Q: The target is the integrase SAM-like N-terminal domain-containing protein from Chloroflexota, possibly just one domain of it. The site mixes lysines and arginines with nonpolar side chains, across helices and loops. How does an 85-residue minibinder accommodate both charge and grease?

Target sequence: MLYHQVVRPNRKMQNEVFCFITALRGNLTPEAVEQYSQQAFEFAKQHKKTSRISTRATAIIAYPLIITESIPPDALKFITKKYKPSHWGSYEFPVVMELSTQKLHFRKSTPIWGAAYYGMIRKQATQYFGIK

Starting binder: MKKLQEALKKKFPSFDVQLGSLVPGRPEADVVLVFVKKKDVSAQDKKDAIQIAKDHGVTNYDVSDVDDDKVTEPTLLISFNLWNN

Predicted starting complex, target first:
């Protein structure tokens, strides 16, 4: 499932948001998280619509969402602490929705490079995928 | 945002308070970033910083751990922005 939207956080910028949604039956592994997230991000790079020169700054933000019943501890540690993808002007932000707890899991730390974006990214992930 | 940066620097001289931009390559001060070692910031300091931002009309913030190979001591980031317009 793919959802694509251009989001304008203020008058001077726009973000090209790609939401990829999949459900996983069985045990989610760190390798599965990484592989899915990388494939989703590469798809977003190949299909971005704002590659032309624009009057607004543009960033690509990919949200590879995996829906699973329960996340194993090694996959949880991977997505929240160990997986640190880095891209120029673009953001790969995988999310796991755990149905048994109704919790979203994603990276909680902020890298120095691109630090200004991560507060927005986390807030938007919660707004897009959060259970009220 | 410059006024918020200046106020935070005045109240907390030991904090590393930077202006940030969401526009790559062009600095427009859309964000204020506060970097501080966890050992050097109390819960009250965080509340005071958030209140100073609120007094400057900035109510949206995020608190996270800094994650960089060059940062060996636990460091906190408090970011302030105007996303709720």
């Amino acid at each position: 499932m793919l959802y694509h939207q251009v989001v304008r956080p203020n008058r001077k910028m726009q973000n090209e948001v790609f939401c990829f949604i999949t459900a996983l039956r069985g045990n989610l592994t760190p390798e599965a998280v990484e592989q899915y997230s990388q494939q989703a991000f590469e798809f977003a790079k190949q299909h971005k619509k704002t590659s032309r020169i624009s009057t607004r700054a543009t960033a690509i933000i990919a949200y590879p969402l995996i829906i699973t019943e329960s996340i194993p501890p090694d996959a949880l540690k991977f997505i929240t602490k160990k997986y640190k993808p880095s891209h120029w002007g673009s953001y790969e932000f995988p999310v796991v929705m755990e149905l048994s707890t109704q919790k979203l899991h994603f990276r909680k730390s902020t890298p120095i490079w691109g630090a200004a974006y991560y507060g927005m990214i986390r807030k938007q992930a919660t707004q897009y995928f959060g259970i009220k | 945002m410059k006024k918020l940066q200046e106020a935070l620097k005045k109240k907390f001289p030991s904090f590393d308070v930077q202006l940030g931009s969401l526009v790559p390559g062009r600095p427009e001060a859309d964000v204020v970033l506060v970097f501080v070692k966890k050992k050097d910031v109390s819960a009250q300091d965080k509340k005071d910083a958030i209140q100073i931002a609120k007094d400057h009309g900035v109510t949206n913030y995020d608190v996270s751990d800094v994650d960089d190979d060059k940062v060996t001591e636990p460091t906190l980031l408090i970011s302030f922005n105007l996303w709720n317009n």

A: Each design edits the incumbent, the best binder so far, and is carried forward only if it replaces it. Every structure and binding outcome here is computed, not measured.

Q: On binder strand 2, F35 has no stable target contact, while D65 on strand 3 hydrogen-bonds backbone to backbone with target T110. F35→K with D65→F would impair recognition. True?

A: True, recognition is predicted to suffer. No reliable bound arrangement emerges, and neither edit can be blamed individually.

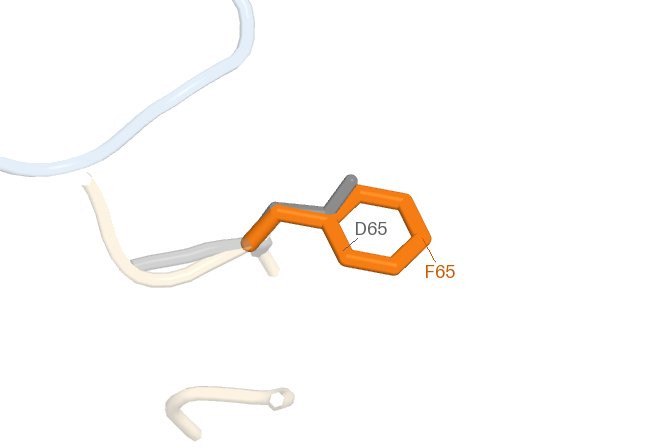
D65→F, with no target residue near enough to draw; close-ups show old side chains in gray, new ones in orange and target residues in blue. In every panel, a dashed line is a polar contact in that particular model; a bond that most other predictions lack is treated as absent in the text.

Q: Binder loop residue R26 makes no lasting contact. What does R26→D mean for target engagement?

A: Probably no change. D26 forms a salt bridge with target K12, but binder W83 loses target M13, so gains and losses may cancel. The incumbent stays.

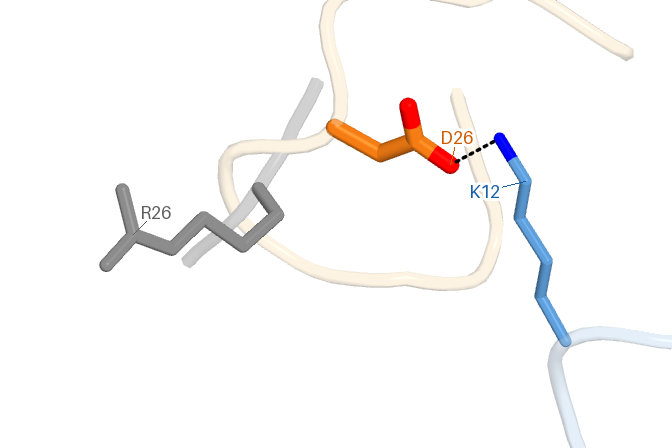
R26→D beside target K12.

Q: In the binder's loops, E28 forms a salt bridge with target K12 and V66 rests against target I112. Predict the effect of E28→R with V66→T on complex formation.

A: It is predicted to be disfavoured, with no dependable placement of the binder. Arginine might repel the lysine and threonine might suit isoleucine poorly, but the effects are inseparable.

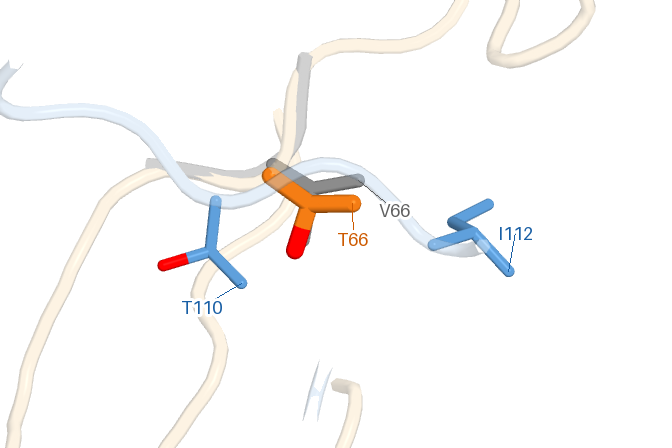
V66→T with target T110 and I112.

Q: Does E28→Y, at that same partner of target K12, improve on the incumbent?

A: No, predicted binding is on a par. Y28 lies against K12 without a salt bridge, and binder W83 loses target P9 and M13. The charge pair appears dispensable with tyrosine here.

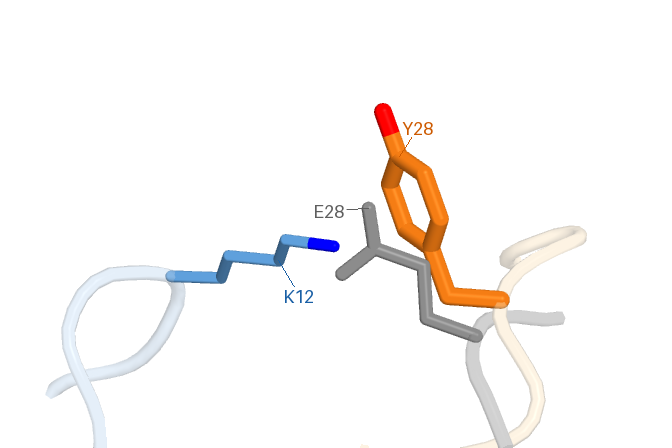
E28→Y beside target K12.

Q: L77, on binder strand 4, leans on target T110. Explain what L77→D does to binding.

A: It impairs predicted binding, leaving the complex uncertain. A carboxylate probably cannot replace leucine's nonpolar packing, and may unsettle the strand too.

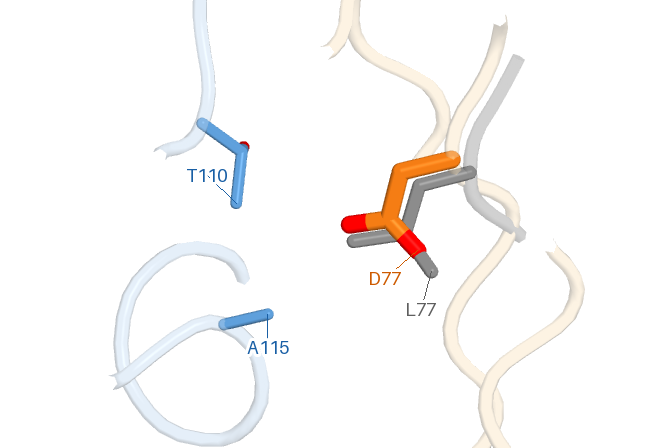
L77→D with target T110 and A115.

Q: Binder loop residue N84 hydrogen-bonds to target K123. N84→D would impair recognition. True?

A: Not true; predicted recognition holds steady. D84 finds no persistent partner despite its charge, suggesting the original bond contributes little. N84 stays.

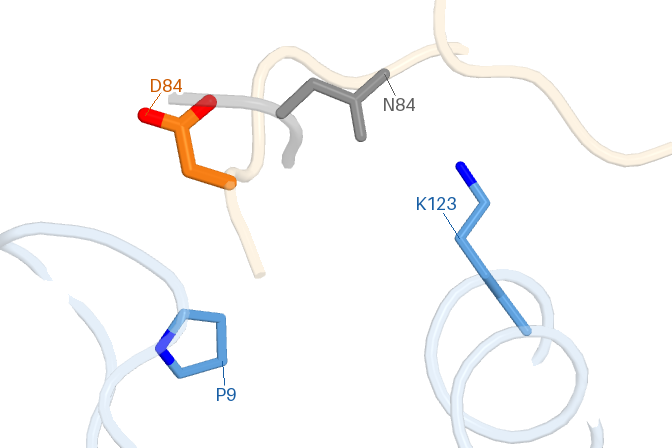
N84→D with target P9 and K123.

Q: L22, in a binder loop, nestles against target M13, A116 and Y117. Predict the consequence of L22→N for engagement.

A: Probably stronger engagement, making this the incumbent. N22 hydrogen-bonds to the backbone of target I112. Binder V23, P24 and R26 now meet target Y117, W113 and A57 respectively, so the gain may come from resettling the whole loop.

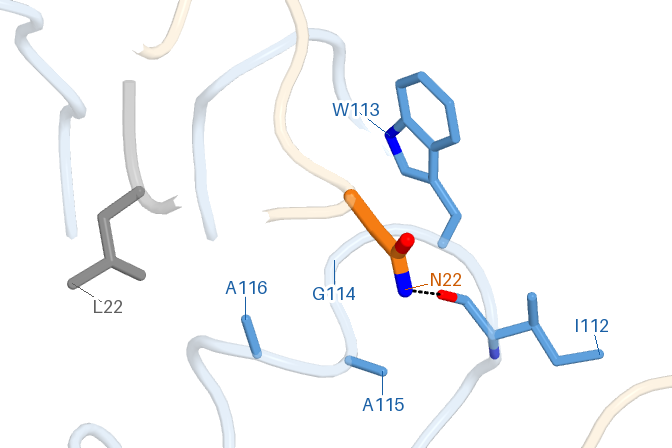
L22→N with target I112, W113 and A116, the old binder overlaid on the new pose.

Q: G20, on binder strand 1, has no regular partner. R26 now hydrogen-bonds to target N15, Y117 and the A57 backbone. How do G20→D and R26→D together affect complex formation?

A: It is predicted to be favoured, and both edits enter the incumbent. The binder shifts: D20 grazes target A116, D26 pairs with target K12, and N22 meets target M13. Extra negative charge plausibly suits this basic site. R26→D was neutral earlier, but in another background, so neither edit earns sole credit.

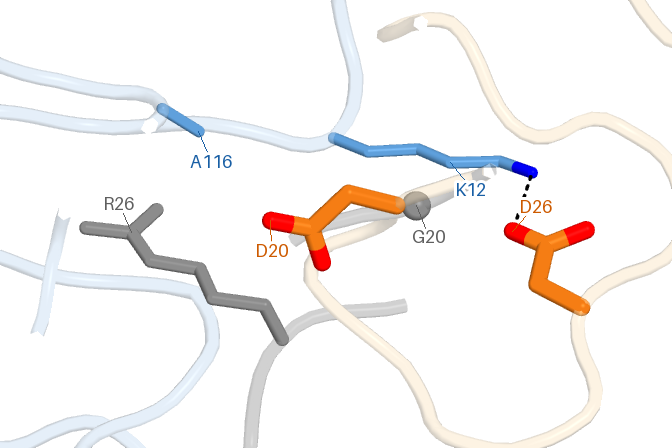
G20→D and R26→D with target K12 and A116, the old binder overlaid on the new pose.

Q: V31, on binder strand 2, sits against target A116. Does V31→L bind better than the incumbent?

A: No, predicted binding declines. L31 still touches A116, but binder W83 loses target Y117. The longer side chain may fit this spot less neatly.

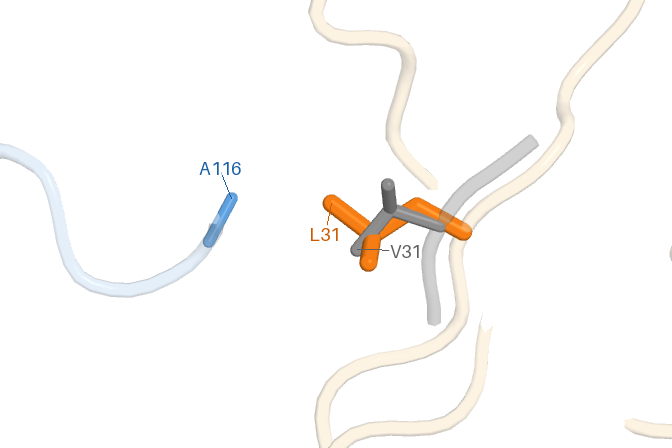
V31→L against target A116.

Q: Binder loop residue V66 contacts target I112. What does V66→P do to binding?

A: It severely impairs predicted binding. P66 only brushes target T110 and I112, while binder S64 and D68 lose hydrogen bonds to target R122 and the I112 backbone. Proline's rigid ring probably distorts this closely fitted stretch.

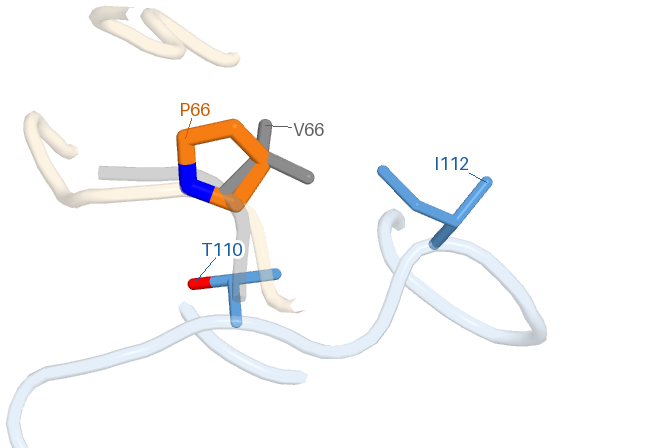
V66→P with target T110 and I112.

Q: Back at binder V31, against target A116: V31→D would impair recognition. True?

A: True, as modelled. D31 keeps that contact, but binder W83 loses its own with A116. Alanine offers a carboxylate no partner; taken with the leucine result, this suggests a need for something compact and nonpolar.

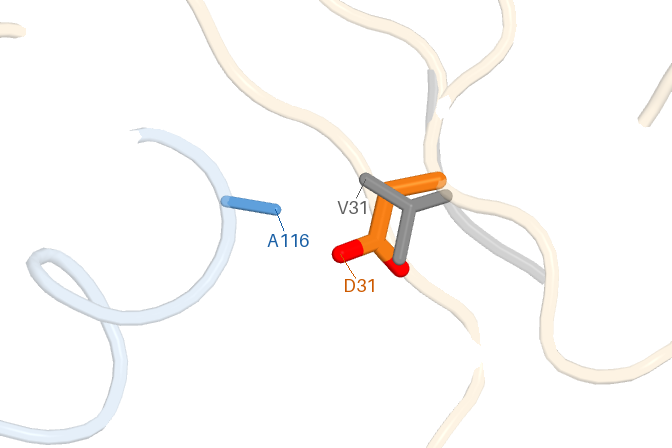
V31→D against target A116.

Q: Binder loop residue W83 spans target P9, M13, A116, Y117 and M120. What follows for engagement from W83→Q?

A: Probably weaker engagement. Q83 merely skims target P9 and N10. A smaller, polar side chain seems unable to cover the hydrophobic patch as the indole does.

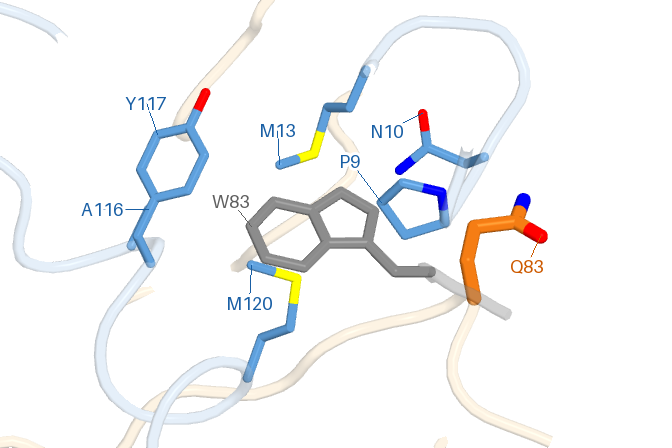
W83→Q with target P9, N10, M13, A116, Y117 and M120.

Q: Binder loop residue D67 forms a salt bridge with target K84 and hydrogen-bonds to target S109 and the T110 backbone. Predict complex formation when D67→Q accompanies W83→I, at the tryptophan covering that patch.

A: It is predicted to be disfavoured. Q67 keeps those hydrogen bonds and adds one to the target K81 backbone, but lacks the salt bridge. I83 contacts target N10 and K12 instead of the patch. Either loss could be responsible.

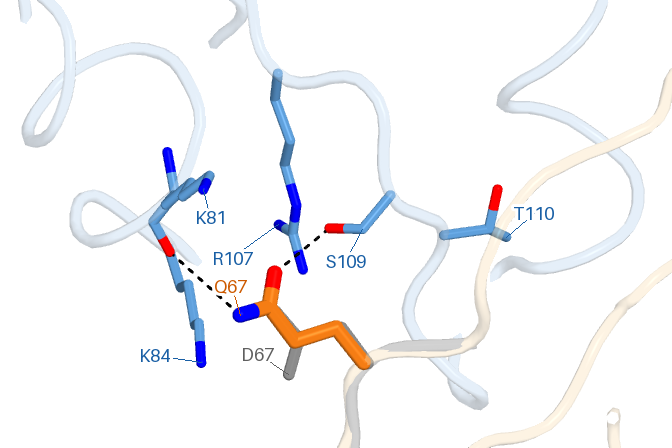
D67→Q with target K81, K84, R107, S109 and T110.

Q: L33, on binder strand 2, touches target A116. Is L33→A an improvement on the incumbent?

A: No, predicted binding falls sharply. A33 makes no sustained target contact. Leucine's bulk probably fills space against the target helix and may also support the binder's fold.

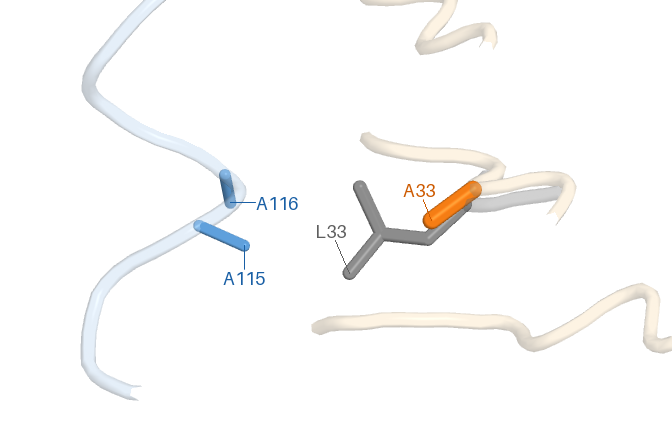
L33→A with target A115 and A116.

Q: N60, on binder strand 3, lightly contacts target K123. Explain the effect of N60→Y.

A: It greatly impairs predicted binding. Y60 lies against target G119 and K123 and hydrogen-bonds to the G119 backbone, yet binder L33 loses target A116, and binder D68 and V71 lose target I112. The ring may wedge the surfaces apart.

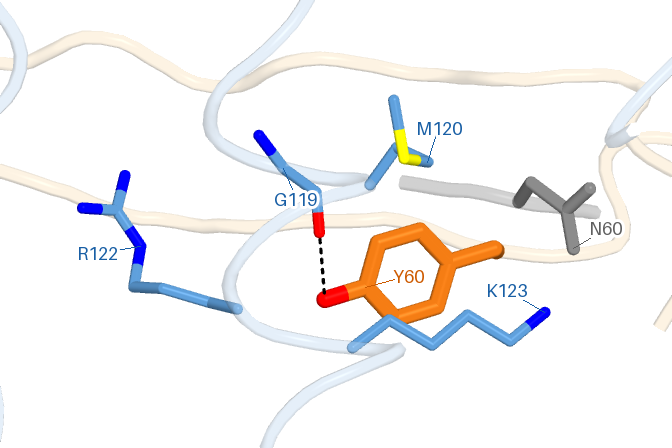
N60→Y with target G119, M120, R122 and K123.

Q: Binder loop residue N22 currently rests on target M13. Reverting it, N22→L, would impair recognition. True?

A: Not true; predicted recognition improves, giving a new incumbent. L22 regains target A116 and Y117, binder A29 meets target M13, and binder D67 pairs with target R107, although D26 loses its salt bridge to target K12. Asparagine won before D20 and D26 arrived, so the preference here apparently depends on the surrounding loop.

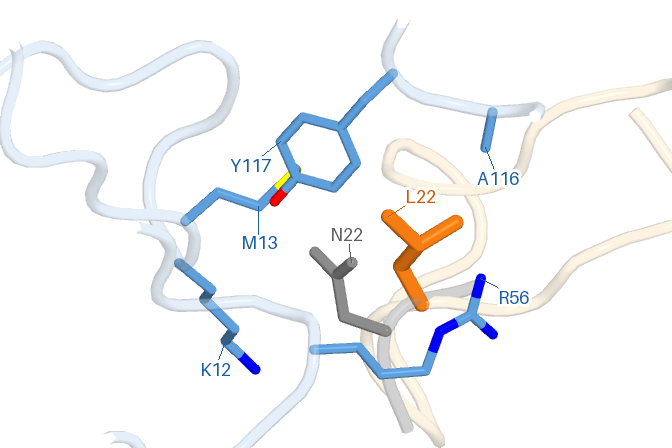
N22→L with target K12, M13, R56, A116 and Y117.

Q: On the binder's strands, D20 now forms a salt bridge with target R56, and D65 keeps its backbone bond to target T110. Predict engagement after D20→F with D65→E.

A: Probably weaker, so the incumbent stands. F20 settles against target A116, and E65 preserves the backbone bond. Losing the R56 pairing is a plausible cause, though the edits are not separated.

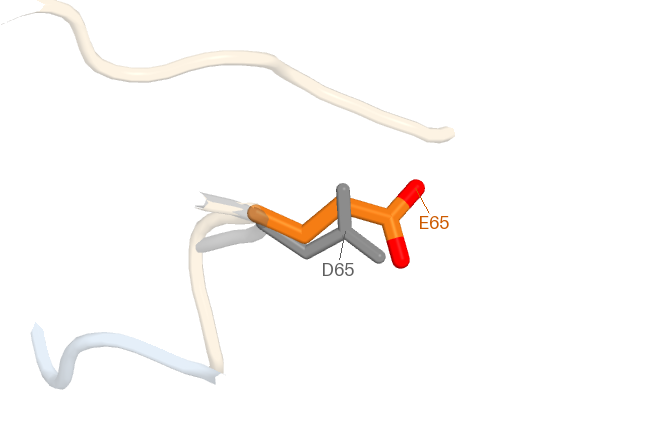
D65→E, with no target residue near enough to draw.

Q: Which design is best overall?

A: The one reached by N22→L, which differs from the start only by G20→D and R26→D. Its predicted binding is far better than the start's, with a confidently modelled interface.

Final binder: MKKLQEALKKKFPSFDVQLDSLVPGDPEADVVLVFVKKKDVSAQDKKDAIQIAKDHGVTNYDVSDVDDDKVTEPTLLISFNLWNN

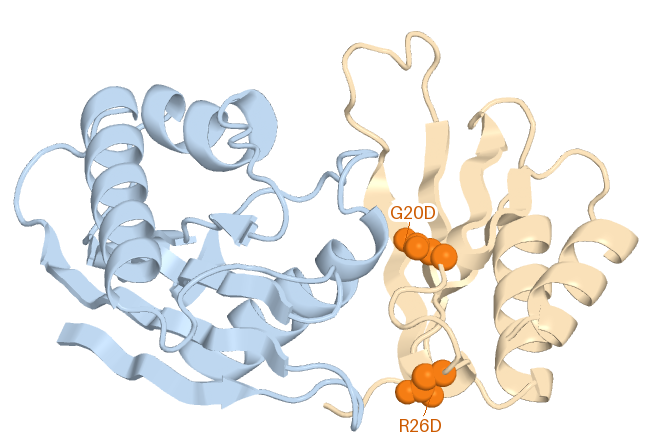
The final complex, with the target pale blue, the binder pale orange and side chains differing from the start as orange spheres.

Q: What does this target want from a binder?

A: The predictions favour a nonpolar centre flanked by acids. Against the target's A115 and A116 helix, they prefer compact V31, bulkier L33 and, in the final loop, L22. The binder also does best with a broad aromatic at 83 over target P9, M13 and M120, leucine at 77 against target T110, and valine at 66 against target I112.

Around that centre, the favoured pair of D20 and D26 faces target R56 and K12. Binder D67 pairs with target K84 and R107, and D62 with target R122, though neither is tested alone. The backbones of binder D65 and D67 bond to target T110.

The predictions discourage proline at binder position 66, a bulky ring at 60, alanine at 33, leucine at 31, acids at 31 or 77, and shrinking W83. A new salt bridge or hydrogen bond is no guarantee of a predicted gain, especially when neighbouring contacts give way.